Client: Which surface of the target does the binder cover?

Consultant: It covers the exposed edge of a sheet and the helices on either side, on an AP-5 complex subunit sigma-1-like protein from Branchiostoma. Every structure and binding outcome here is computed, not measured.

Client: The target sequence is MVRSVIIQTVTPGPCRVLYAQMYGCAGDQTGSLAQTAARGRQKEQVATVARQVQSECSFQQHCAAADPVGEEVRRHLSQEGAVVPQTGIFQMPPGEPFGTKVFTVWQTAANCGLALVCENHENRQQAAATLSQIFRLLRQHLRVLTQPEEVLQKADRVAAILHHFLPQGQLLFLNSRAVRHKEKELELMLSGK

The starting binder, a 63-residue minibinder and our first reference, is SKWRRIAYETLARILKLLYGFEEDDEEFKAVNWVVEEDPNGEYVTVTYDLPEGTTTILIYYLN

Backbone model:
Amino acid sequence: MVRSVIIQTVTPGPCRVLYAQMYGCAGDQTGSLAQTAARGRQKEQVATVARQVQSECSFQQHCAAADPVGEEVRRHLSQEGAVVPQTGIFQMPPGEPFGTKVFTVWQTAANCGLALVCENHENRQQAAATLSQIFRLLRQHLRVLTQPEEVLQKADRVAAILHHFLPQGQLLFLNSRAVRHKEKELELMLSGK
Amino acid sequence: SKWRRIAYETLARILKLLYGFEEDDEEFKAVNWVVEEDPNGEYVTVTYDLPEGTTTILIYYLN
């Protein structure tokens, strides 16, 4: 399953988390002390991932700056748009903050970043495909590239996207028809209120 | 506080949008939910428990 979904700002601006959704908190200890400890772990988990995404993104930008001709050719060949997405994956060993080995797939466009923190047994290609799909929907239904603060104001729309495409943190394998069907269901939910 | 109110309103919108629960409904009242402010004032937390699982959402405001 996916443990966390994180939306953040990234370089060339400051790294700030905007939204995080956590799964698999069920079955934790109950009571106020257990809840306080769980909140501290969740905050540390989110902060650690966000810092590493920022570091990975900054490193790729540094490498691109060292080869500006290659980057300009790649930008020209890839798309006419001014926005060139960066992507990556990294692993975190067993221990703090996640307790078990996890991997993170991440994608950025402009100053906005999205990450999925996944349990180690999950399929990396499936996680990356799901990540790309969710980011596309965020760009379609929220103006995350130009107005990232809209995530705060429309967190219910973020939750709706995740409800359809990452139900309870489960990665889905969808063909093109299933994707279109879920997109239509999402549009009806967001407009049919 | 202002941020606690925003978190509660967000929770209410989420439950209505995803599950059709209105605030006055017994289904809404039966949901175990918690809204909390970060002691350091960086974010608000929305947690809700449903039969399919527990969801926690952290919503950060820009300073």

How do they meet?

Consultant: The binder's third strand pairs with the target strand running through L18, A20 and M22. Its first helix lies against target D156, A159, A160 and H163, and acidic binder residues reach target R39 and K43.

Client: Characterise the effect of the binder mutation Y61E.

Consultant: Predicted binding suffers. Y61, on the third strand, only grazes target L152. The glutamate's backbone hydrogen-bonds to target R16, but binder I59 loses target A155, so the new bond may come at a cost in packing.

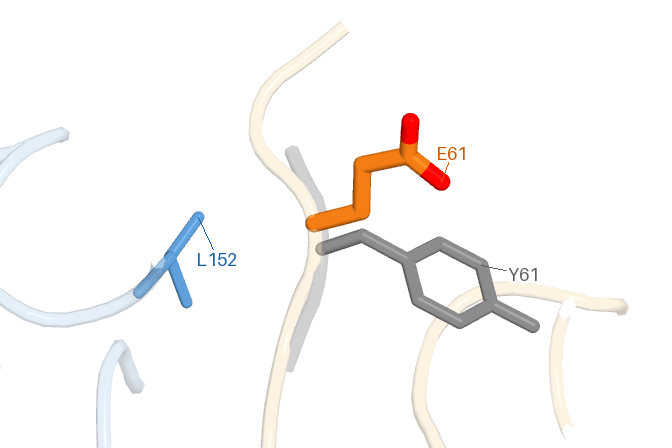
Y61E beside target L152, with the old side chain gray, the new one orange and target residues blue. In every panel, a dashed line is a polar contact in that particular model; the text goes by what most predictions agree on, which may be fewer bonds.

Client: Does R13A+L58M tighten or loosen the modelled complex?

Consultant: It loosens the modelled complex. In the helix, alanine still touches target D156 but gives up arginine's salt bridge to it and hydrogen bond to the target Q153 backbone. In the strand, M58 adds packing on target A20, M22 and K43. The lost polar anchor may outweigh that, though the mutations are not separated.

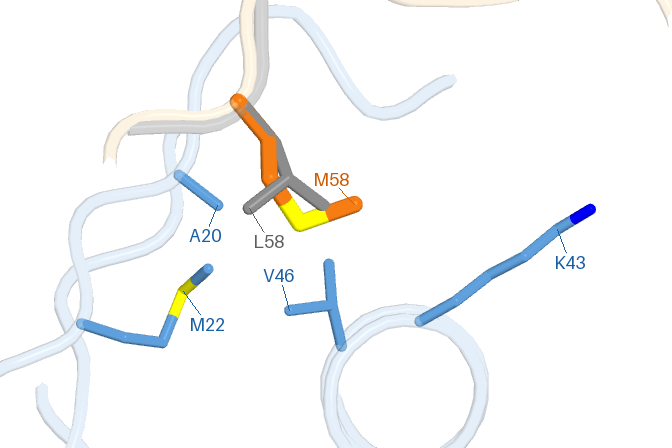
L58M with target A20, M22, K43 and V46.

Client: Is predicted binding worse or better with I57F?

Consultant: Worse, by prediction. I57, in the pairing strand, rests on target Y19 and Q21. Phenylalanine keeps only Y19, and binder I59 leaves target A155. The ring probably fits this spot less well than a compact, branched side chain.

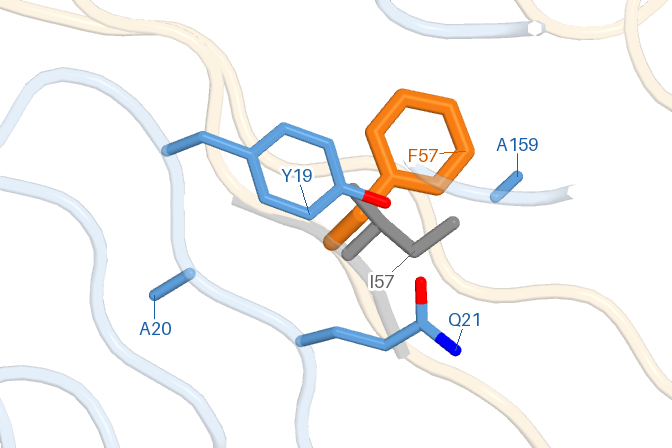
I57F with target Y19, A20, Q21 and A159.

Client: Were the binder to carry L18M+Y61E, how would it fare?

Consultant: Likely worse than the reference. M18 keeps leucine's contacts with target A159, A160 and H163 and reaches M189. E61 hardly engages, and binder Y60 loses its backbone pairing with target L18. Since Y61E also falls short alone, methionine cannot be singled out.

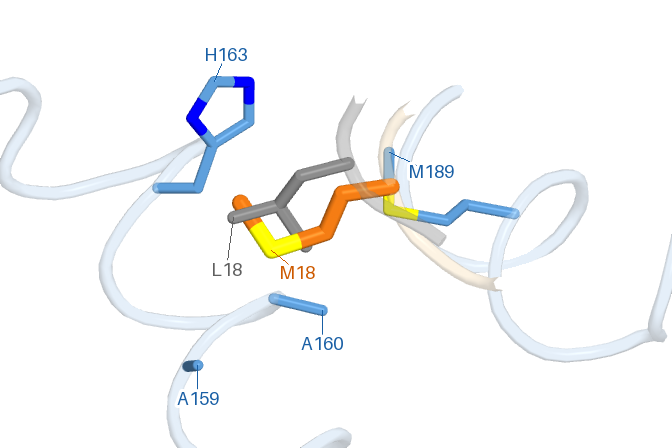
L18M with target A159, A160, H163 and M189.

Client: Is L17Y+L18S deleterious?

Consultant: Yes, it is predicted to be. Y17 trades target A160 and M189 for L190, while S18 keeps H163 but leaves A159 and A160. Both helix leucines cover a largely nonpolar patch, which the replacements appear to fill poorly.

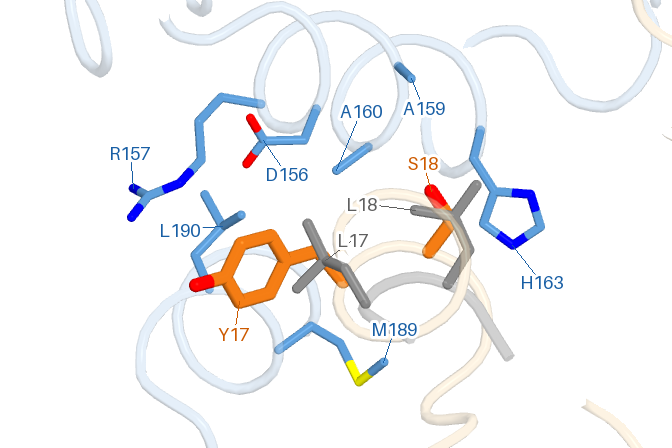
L17Y+L18S with target D156, R157, A159, A160, H163, M189 and L190.

Client: Is D49N+L58D expected to bind less well than the reference?

Consultant: No, far better binding is predicted, and this design becomes the reference. D58 keeps the backbone pairing with target A20, packs on M22 and forms a salt bridge with R39. Position 49, on the second strand, has no lasting target contact either way. That points to the aspartate meeting a basic patch, although neither mutation is tested alone.

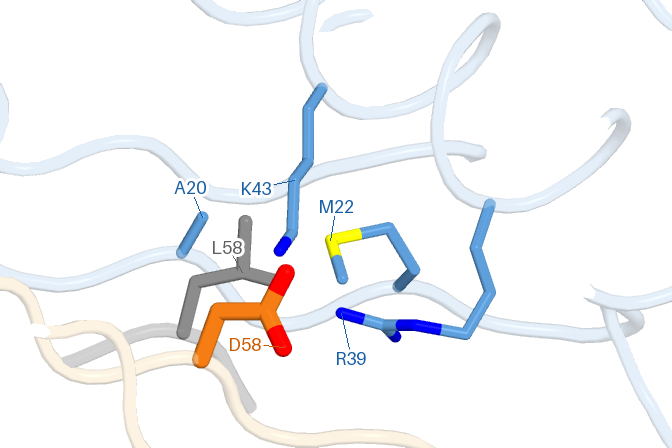
L58D with target A20, M22, R39 and K43.

Client: What is the effect of Y60E?

Consultant: Binding is expected to suffer. Y60 packs on target V17 and L18 and pairs with the L18 backbone. Glutamate exchanges all that for a salt bridge and packing with target R16, and the binder shifts. The charge pair seemingly cannot replace a well-seated strand.

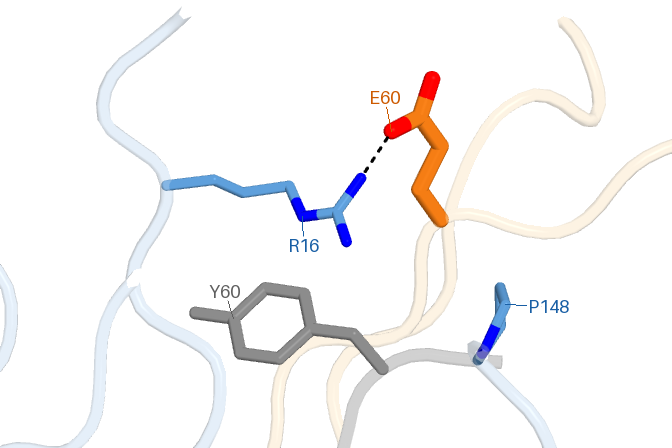
Y60E with target R16 and P148, the old binder laid onto the new pose.

Client: Does T10F+Y60N tighten or loosen the complex in the model?

Consultant: The modelled complex loosens. Helix position 10 only brushes the target with either residue. N60 retains the strand pairing and hydrogen-bonds to the target V17 backbone, but the ring's packing goes, and binder I59 loses target L152. As with Y60E, losing the ring is a plausible cause, though T10F may contribute.

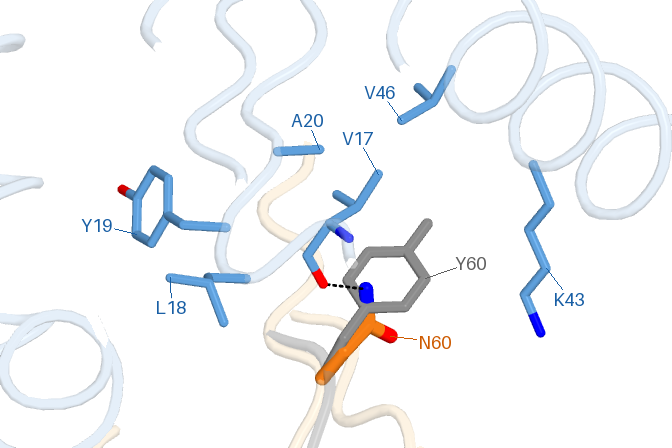
Y60N with target V17, L18, Y19, A20, K43 and V46.

Client: Is R13H+D58E worse or better?

Consultant: Far worse, in the prediction. H13 touches target D156 but lacks the salt bridge and the bond to Q153. E58 keeps its strand pairing yet loses the salt bridge to target R39. Both changes remove charge pairs, suggesting that reach and geometry matter as well as charge.

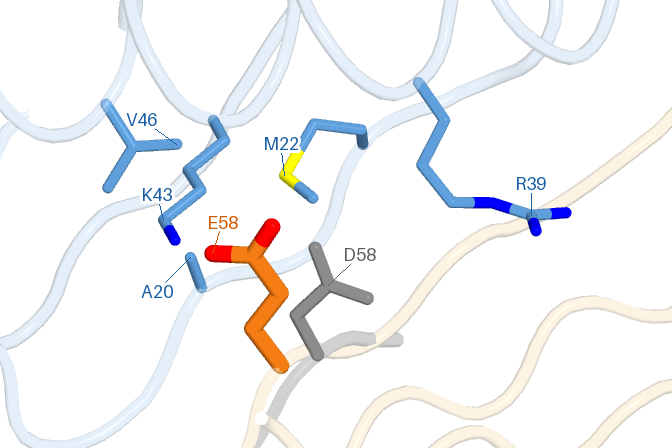
D58E with target A20, M22, R39, K43 and V46.

Client: How would the binder fare with L18Q?

Consultant: Likely worse than the reference. Glutamine hydrogen-bonds to target H163 and the A159 backbone, but gives up leucine's packing on A159 and A160, and binder R13 loses its bond to target Q153. Those alanines seem to prefer a nonpolar partner.

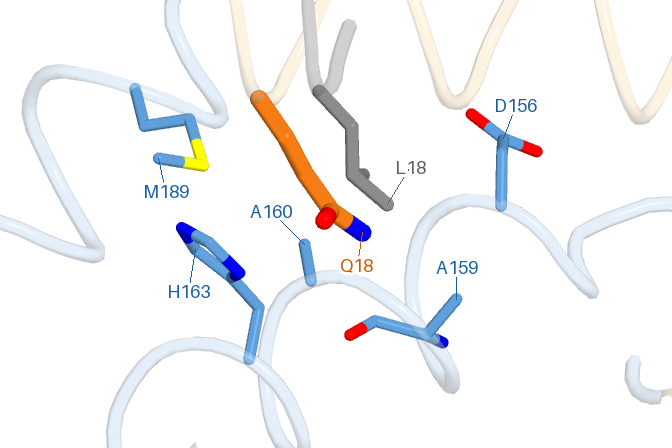
L18Q with target D156, A159, A160, H163 and M189.

Client: Is T47D+I57A deleterious?

Consultant: Yes, severely so in the model. On the second strand, D47 turns a glancing contact into salt bridges with target R39 and K43. A57, however, scarcely reaches target Y19 and Q21. I suspect the lost packing dominates, but the pair leaves that open.

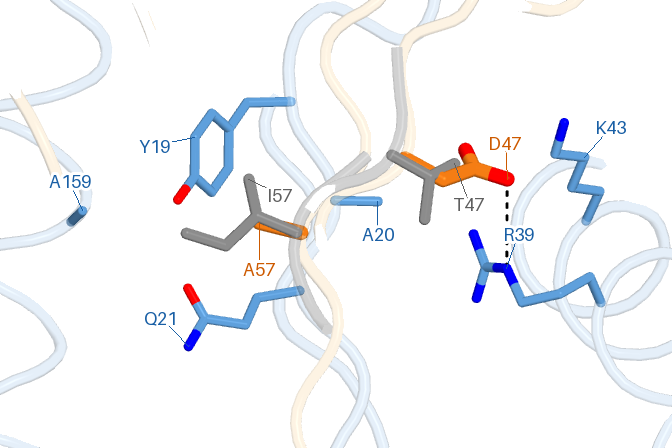
T47D+I57A with target Y19, A20, Q21, R39, K43 and A159.

Client: Would R13H+Y43W be expected to bind less well than the reference?

Consultant: Yes, it is predicted to bind much more weakly. W43, on the second strand, gains packing on target K43. H13 hydrogen-bonds to target D156, but the salt bridge and Q153 bond go, and binder L17 leaves target D156 and A160. Every design replacing R13 falls short, though each carries a second mutation.

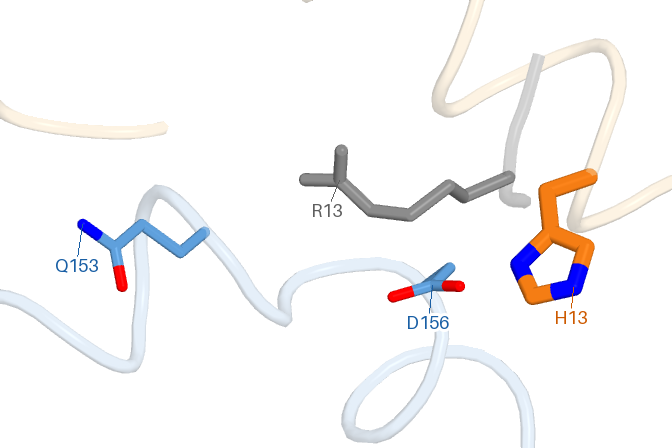
R13H with target Q153 and D156.

Client: Characterise the effect of T56I.

Consultant: Predicted binding improves, and this design becomes the reference. T56 pairs with target M22, whereas I56 packs on target Y19 and Q21, taking over from binder I57 as the pose shifts. The strand slips by one residue: binder T55, I57 and I59 now pair with target M22, A20 and L18. Binder D58 moves from target R39 to L152, while binder V34 and E36 pack on R39. Isoleucine's nonpolar bulk may favor this new alignment.

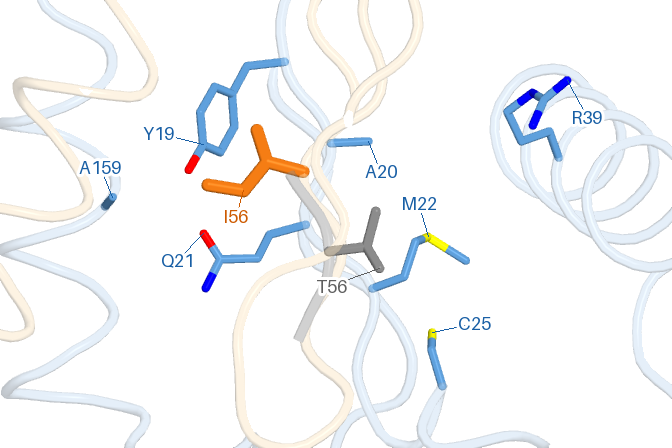
T56I with target Y19, A20, Q21, M22, C25, R39 and A159.

Client: Does L17I tighten or loosen the modelled complex?

Consultant: Neither; the modelled complex is about as tight, and the reference keeps leucine. Isoleucine retains target D156, A160 and M189 and adds K193, while binder L18 loses target A160. Similar size and hydrophobicity probably explain the tolerance.

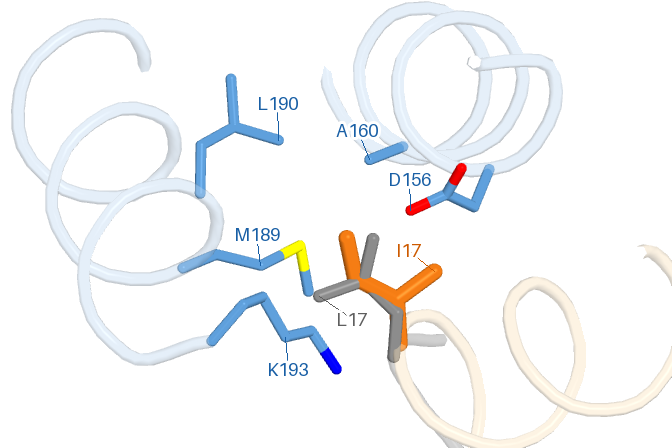
L17I with target D156, A160, M189, L190 and K193.

Client: Is computed binding worse or better with I59Q?

Consultant: It is predicted to be far worse. Glutamine keeps the packing on target V17 and the pairing with L18, so local contacts do not explain the drop. Elsewhere, binder I14, L17 and V34 lose target A155, A160 and R39 respectively, hinting at poorer seating overall.

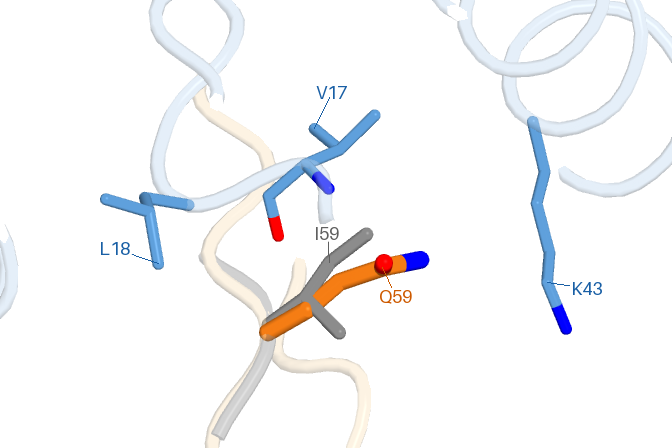
I59Q with target V17, L18 and K43.

Client: Were the binder to carry L18R+D58K, how would it fare?

Consultant: Likely far worse than the reference. The model finds no reliable placement, so new contacts cannot be read. Binder L18 covers target A159, A160 and H163, and D58 lies on target L152. Long, positive side chains may suit those largely nonpolar spots badly.

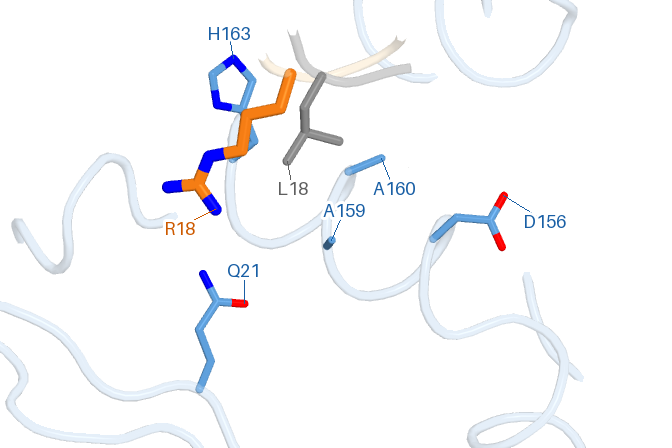
L18R with target Q21, D156, A159, A160 and H163.

Client: Is Y19D deleterious?

Consultant: Yes, strongly, by prediction. Binder Y19, in the helix, only skims target H163, and aspartate holds no contact. Yet the pose shifts: binder L18 loses target A159, A160 and H163, while binder I6 and T10 engage around target L152. The tyrosine may help position the helix.

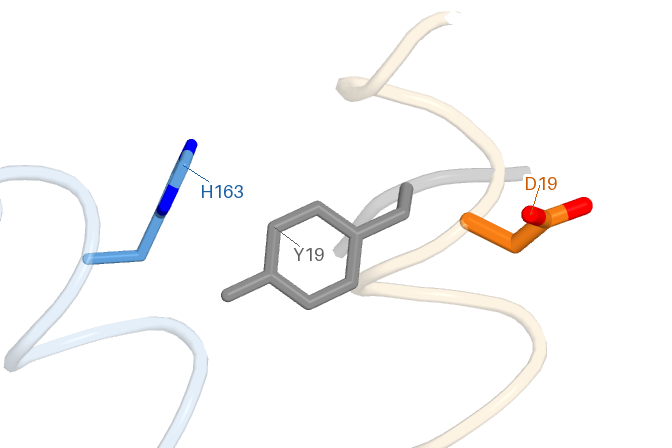
Y19D with target H163.

Client: Which design is best overall?

Consultant: The one carrying D49N+T56I+L58D, which has a confident modelled interface and is predicted to bind far better than the start. Its sequence is SKWRRIAYETLARILKLLYGFEEDDEEFKAVNWVVEEDPNGEYVTVTYNLPEGTTIIDIYYLN

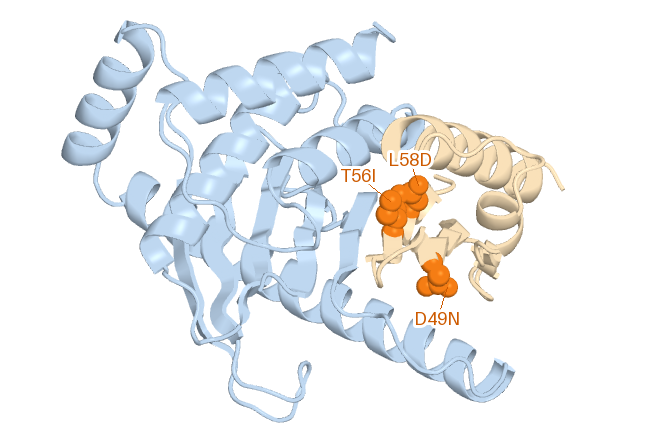
The final complex, with the target pale blue, the binder pale orange and side chains that differ from the start as orange spheres.

Client: What does this target want from a binder?

Consultant: The predictions favor a strand paired along target L18, A20 and M22, with a branched nonpolar residue on target Y19 and Q21, here binder I56, and isoleucine at 59 beside target V17. In the helix, they favor arginine at 13 for target D156 and Q153, leucine or isoleucine at 17, leucine at 18 over the target's alanines, and tyrosine at 19.

Acidic residues appear to suit target R39 and K43, which binder E36 bridges in the final pose. Aspartate at 58 belongs to the largest predicted gain, but its salt bridge, like the evidence for keeping I57 and Y60, comes from the earlier strand alignment.

The predictions argue against polar or charged residues at binder 18 and 59, aspartate at 19, and giving up nonpolar packing for an extra hydrogen bond or salt bridge.